The target is an HTH hxlR-type domain-containing protein from Cyanophyceae.

Target sequence: MDHQRGFQQGEHQGECKAELALKVIQGRWSVLILRELVDGIQRFSDLQRALEGVSQKVLTAQLRDLEADGVVHRTIHPEVPPRVDYALTDLGIELLPVLDGLHAWGERQADFNAASR

Starting nanobody (VHH), numbered sequentially along the chain: EVQLVESGGGVVQPGGSLRLSCAASGFEIKYYYMSWVRQAPGKGPEWVSSINGVTGYELYADSVKGRFTISRDNSKNTLYLQMNSLRPEDTALYYCARDLFWLFFRRRPRYYQHSSQGTLVTVSS

Every structure and binding outcome here is a computed prediction, not a measurement.

## Mutant 1: Y32F and L103H

The binder's Y32 lies against target I93 and E94 and hydrogen-bonds to E94, while its L103 makes a backbone hydrogen bond to target D100. Against the target, the Y32F/L103H form is predicted to perform far worse than the parent, here the starting design.

No reliable pose emerges. Phenylalanine lacks tyrosine's hydrogen-bonding hydroxyl, and histidine may unsettle the loop that meets D100, so either edit could be responsible.

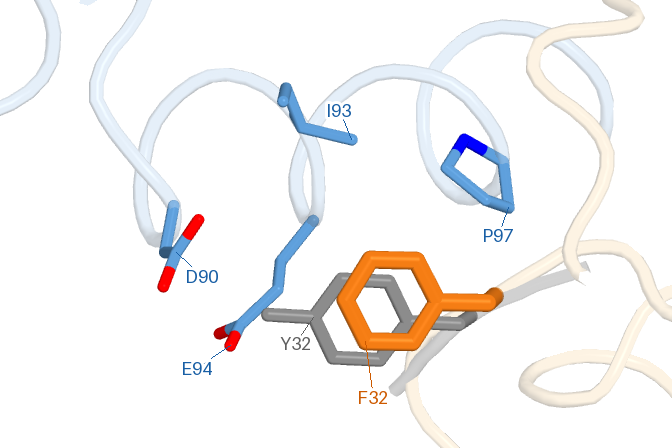
Y32F near target I93 and E94, with the old side chain gray, the new one orange and target residues blue. The close-ups each come from a single predicted structure, whose polar contacts are dashed; the description keeps to bonds found in a majority of the models.

## Mutant 2: V54I and F105I

Binder V54 touches target P97 and V98, and binder F105 touches target L99 and H103. The pair of edits registers as a large predicted regression from the parent.

The complex cannot be modeled with confidence. Both edits preserve hydrophobicity, which suggests that shape matters: isoleucine may crowd position 54 or substitute poorly for a flat ring at 105.

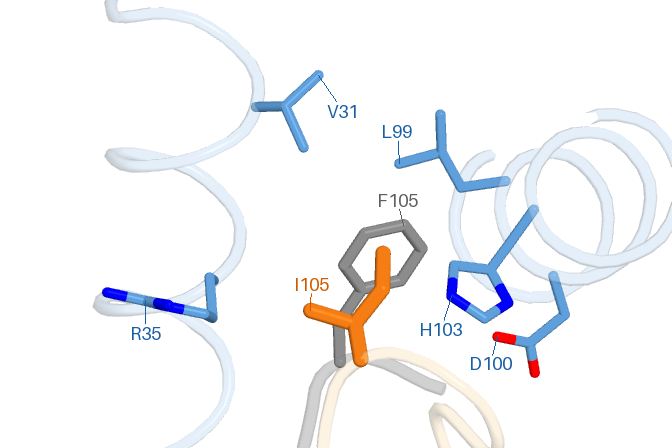
F105I with target V31, R35, L99 and H103.

## Mutant 3: F104I and P109H

Binder F104 rests on target D100 and H103, and its backbone hydrogen-bonds to D100. Binder P109 has no lasting target contact. Together, F104I and P109H appear beneficial to predicted binding, and this mutant becomes the parent.

I104 keeps the same contacts, so the ring seems dispensable, and H109 makes no steady contact either. Nearby, binder F105 trades target H103 for R35, and binder R108 stops packing against target D39. The loop may settle more favorably, but neither edit can be credited alone.

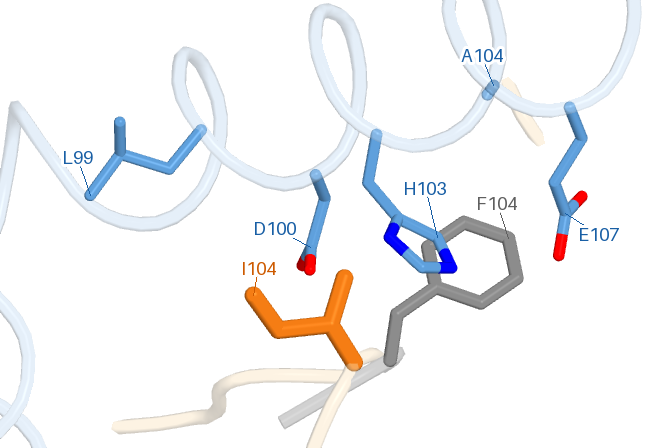
F104I beside target D100 and H103.

## Mutant 4: N52W and R107T

Binder N52 sits against target P97 and hydrogen-bonds to its backbone. Binder R107 forms a salt bridge with target D39, close to the like-charged target R35. The N52W/R107T form is expected to perform far worse than the parent.

There is no trustworthy pose to inspect. Tryptophan may be too large for the space asparagine occupies, and threonine cannot supply the salt bridge.

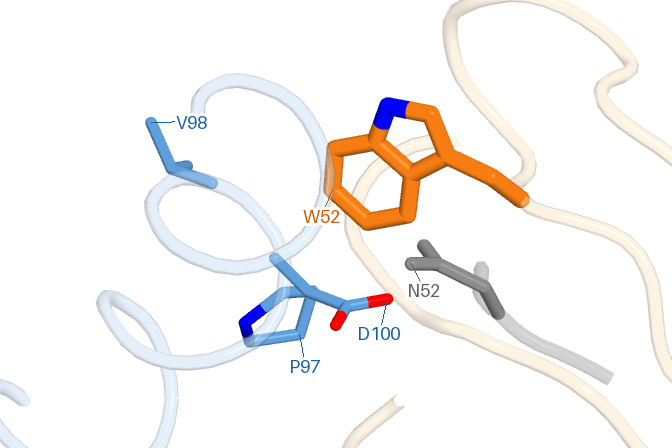
N52W near target P97, V98 and D100.

## Mutant 5: F101L and W102R

Binder F101 only grazes target L96. Its neighbor W102 nestles among target V31, L34, R35, V38, L96 and L99 and hydrogen-bonds to D100. For these edits, the prediction is a steep regression from the parent.

The binder's placement is uncertain. W102R is the likelier cause, since it would put a positive charge into a mostly hydrophobic pocket beside R35, although F101L may contribute.

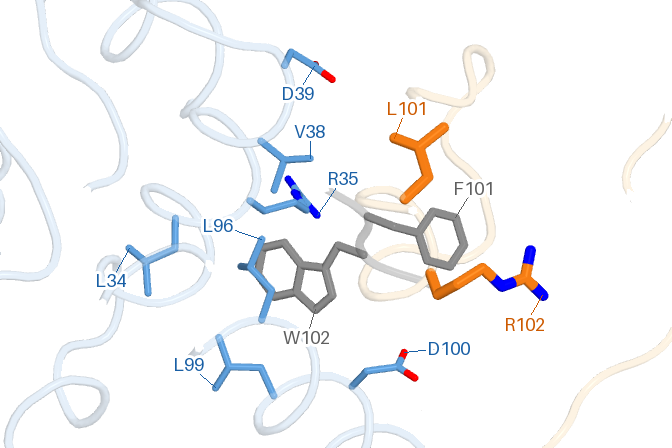
W102R and F101L among target L34, R35, V38, L96 and L99.

## Mutant 6: Y33N and L100K

Binder Y33 lies on target P97 and D100 and hydrogen-bonds to the latter, while binder L100 touches target V38 and I93. Y33N with L100K appears strongly detrimental to modeled binding.

No dependable complex results. Asparagine probably lacks the reach to replace tyrosine, and lysine would bring a charge against two nonpolar side chains, where shedding its water is costly.

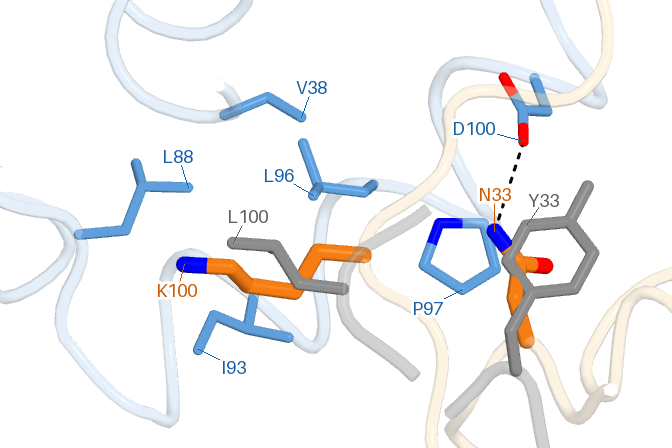
L100K and Y33N with target V38, I93, P97 and D100.

## Mutant 7: Y33I and R107F

These edits again replace binder Y33, which contacts target P97 and D100, and binder R107, which pairs with target D39. Against the target, this form is computed to perform far worse than the parent.

Its pose remains unresolved. Both replacements offer hydrophobic surface, but neither side chain can bond to a carboxylate, so the loss of polar partners for D100 and D39 is a plausible cause.

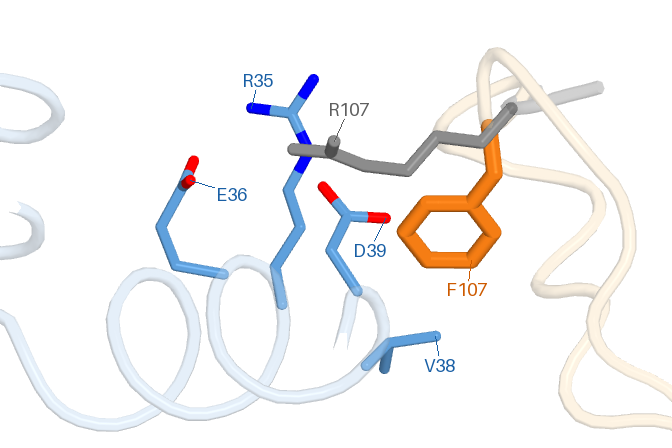
R107F near target R35, E36, V38 and D39.

## Mutant 8: T55D and R98K

Binder T55 just brushes target P97 and G101, and binder R98 makes a salt bridge with target D90. The computed result is a large regression from the parent.

No convincing pose is available to explain it. Lysine keeps the charge but lacks arginine's reach and forked hydrogen-bonding tip, while aspartate adds negative charge near a target surface that already carries several acids.

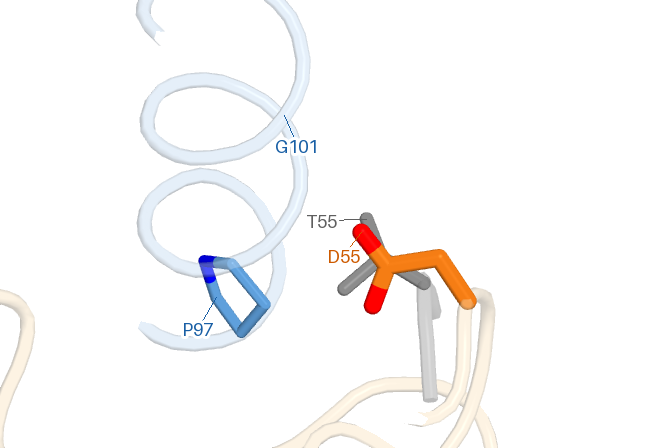
T55D laid onto the parent's pose, beside target P97 and G101.

## Mutant 9: L100V

Binder L100 sits against target V38 and I93. L100V appears beneficial to predicted binding and is carried forward, joining F104I and P109H in the parent.

V100 touches the same two residues, while binder I104 no longer packs against target D100. Because the edit comes alone, the gain belongs to it, though the contacts do not explain why. The shorter, beta-branched side chain may fit with less strain or steady the loop.

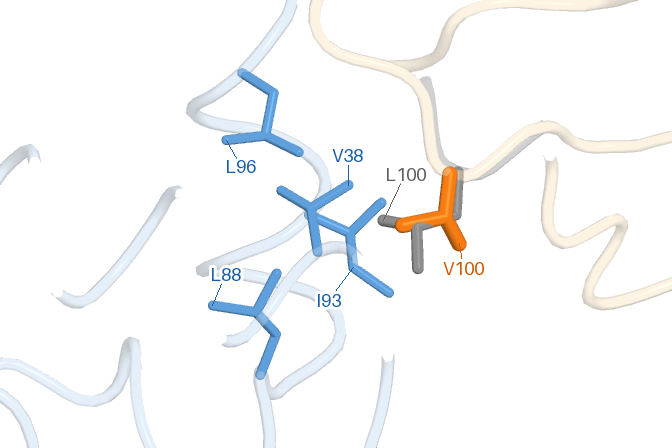
L100V among target V38, L88, I93 and L96.

## Mutant 10: N52D and F105V

Binder N52 hydrogen-bonds to the backbone of target P97, and binder F105 now rests on target V31 and R35. The N52D/F105V form is predicted to perform far worse than the parent.

The binder finds no well-defined position. Charged aspartate cannot donate a hydrogen bond to a backbone carbonyl as asparagine can, and valine covers less surface than phenylalanine. Either loss could matter.

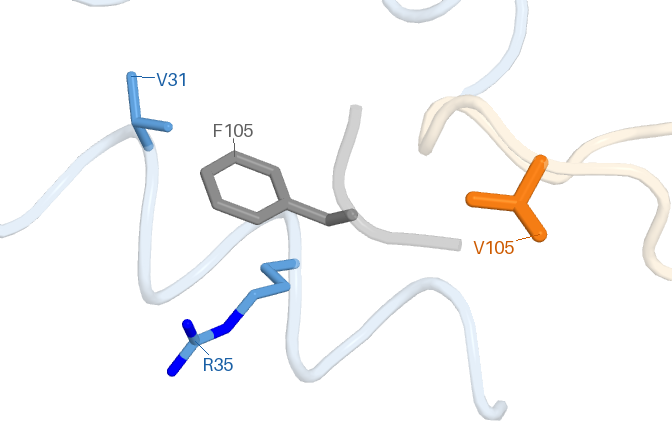
F105V laid onto the parent's pose, with target V31 and R35.

## Mutant 11: V100L and L103E

Binder V100 touches target V38 and I93, and binder L103 bonds to target D100 through its backbone. Restoring leucine at 100 while introducing glutamate at 103 gives a large predicted regression from the parent.

L100 keeps both partners. E103 retains the backbone bond and now presses against D100, while binder I104 gains contact with target L99 and D100. More contact need not help: placing two carboxylates together probably causes repulsion, on top of undoing the favorable L100V.

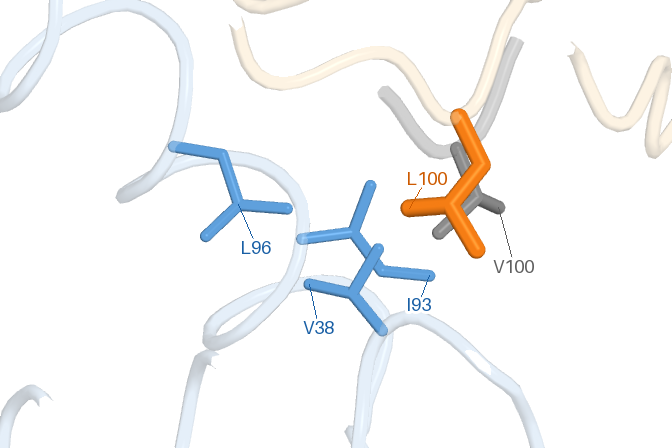
V100L beside target V38, I93 and L96.

## Mutant 12: W102V and R107H

Binder W102 fills the hydrophobic pocket and bonds to target D100. In this parent, binder R107 forms salt bridges with target E36 and D39, close to R35. Taken together, W102V and R107H appear inconsequential for predicted binding, and the parent stays.

V102 reaches only target V38 and L96. H107 lies against target R35 and V38, hydrogen-bonding to D39 and the R35 backbone. These bonds, with less repulsion from R35, may offset the emptier pocket, so an even result does not show that each edit is harmless.

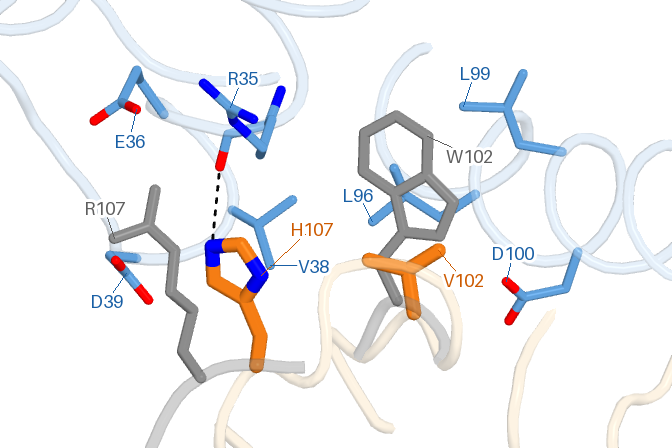
W102V and R107H with target R35, V38, D39 and L96.

## Mutant 13: W102Y and H109G

Binder W102 spans the pocket from target V31 and L34 to D100, whereas binder H109 has no stable target contact. The W102Y/H109G form is expected to perform worse than the parent.

Y102 touches target R35, V38, L96, L99 and D100, but loses V31, L34 and the hydrogen bond. Binder F105 also loses V31. The smaller ring may fill the pocket less well, and glycine may loosen the loop.

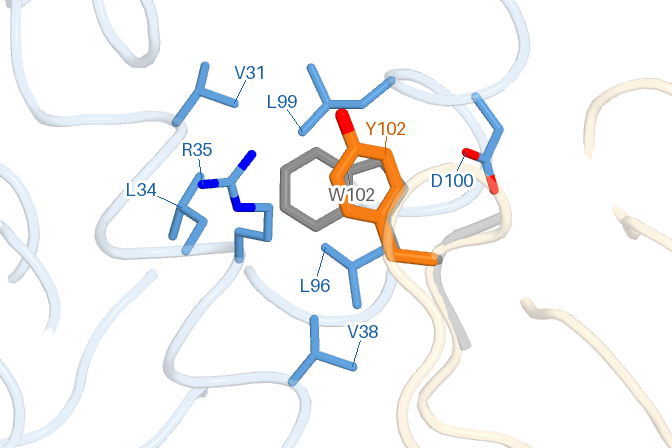
W102Y among target V31, L34, V38, L96 and D100.

## Mutant 14: R98S and F105E

Binder R98 pairs with target D90, and binder F105 lies on target V31 and R35. These edits amount to a severe modeled regression from the parent.

S98 makes no persistent target contact. E105 forms a salt bridge with R35 but leaves V31. The new charge pair apparently cannot make up for the lost D90 bridge and aromatic packing, whose separate costs are unknown.

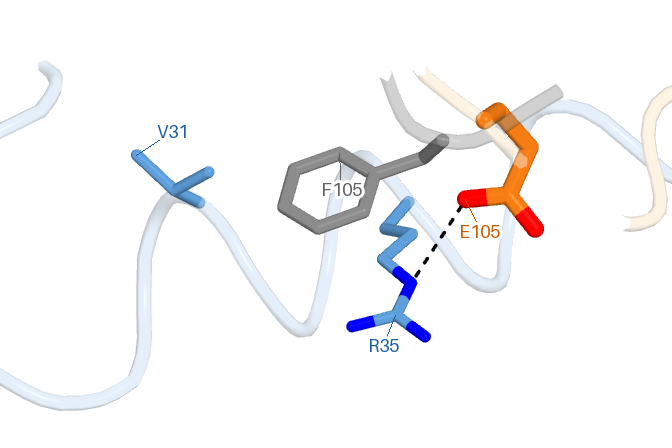
F105E beside target V31 and R35.

## Mutant 15: Y31N and Y111R

Binder Y31 rests on target E94, and binder Y111 only skims target V38. Y31N with Y111R appears beneficial to predicted binding, and both edits are kept.

N31 still touches E94. R111 hydrogen-bonds to the backbone of target L37 and V38 and lies against D39 and G40. Arginine suits the exposed carbonyls at the end of a helix, making this a plausible source of the gain, though Y31N may share in it.

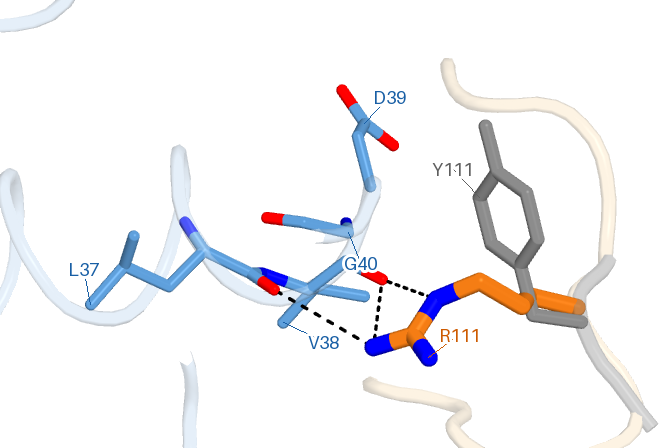
Y111R with target L37, V38, D39 and G40.

## The final design and its interface

Mutant 15 is the best design overall. It carries Y31N, L100V, F104I, P109H and Y111R, and is predicted to bind far better than the starting nanobody.

Final sequence: EVQLVESGGGVVQPGGSLRLSCAASGFEIKNYYMSWVRQAPGKGPEWVSSINGVTGYELYADSVKGRFTISRDNSKNTLYLQMNSLRPEDTALYYCARDVFWLIFRRRHRRYQHSSQGTLVTVSS

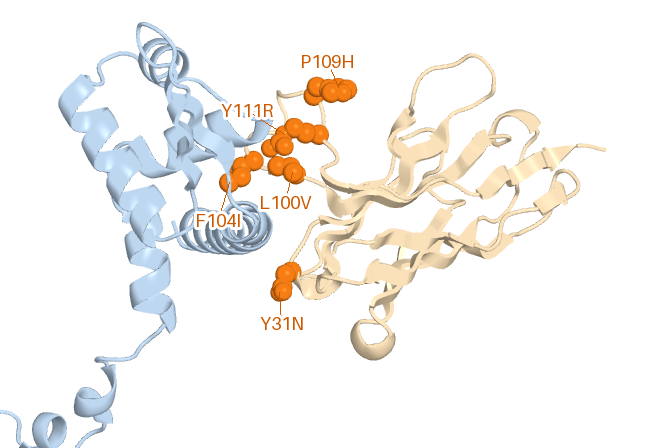
The final complex, with the target pale blue, the binder pale orange and side chains that differ from the start as orange spheres.

The predictions favor a hydrophobic center set against the target's helices. On the binder, that means valine rather than leucine at 100, tryptophan in the pocket at 102 and phenylalanine at 105, while isoleucine suffices at 104. Valine at 102 holds level in the one mutant that pairs it with H107.

Around this center, they favor polar groups with the right reach. Binder Y32 and Y33 bond to target E94 and D100, binder N52 to the target P97 backbone, and binder R98 and Q113 to target D90. The binder's backbone at 103 and 104 also holds D100, and its R111 meets the target backbone at L37 and V38. Binder R107 ends without its salt bridges, so its value is less clear.

The predictions argue against charges at binder positions 100 and 102, an acid facing target D100, and replacements that give up the bonds of Y32, Y33, N52 or R98 or the ring of F105. These cautions rest on paired edits, so each is an inference about its position.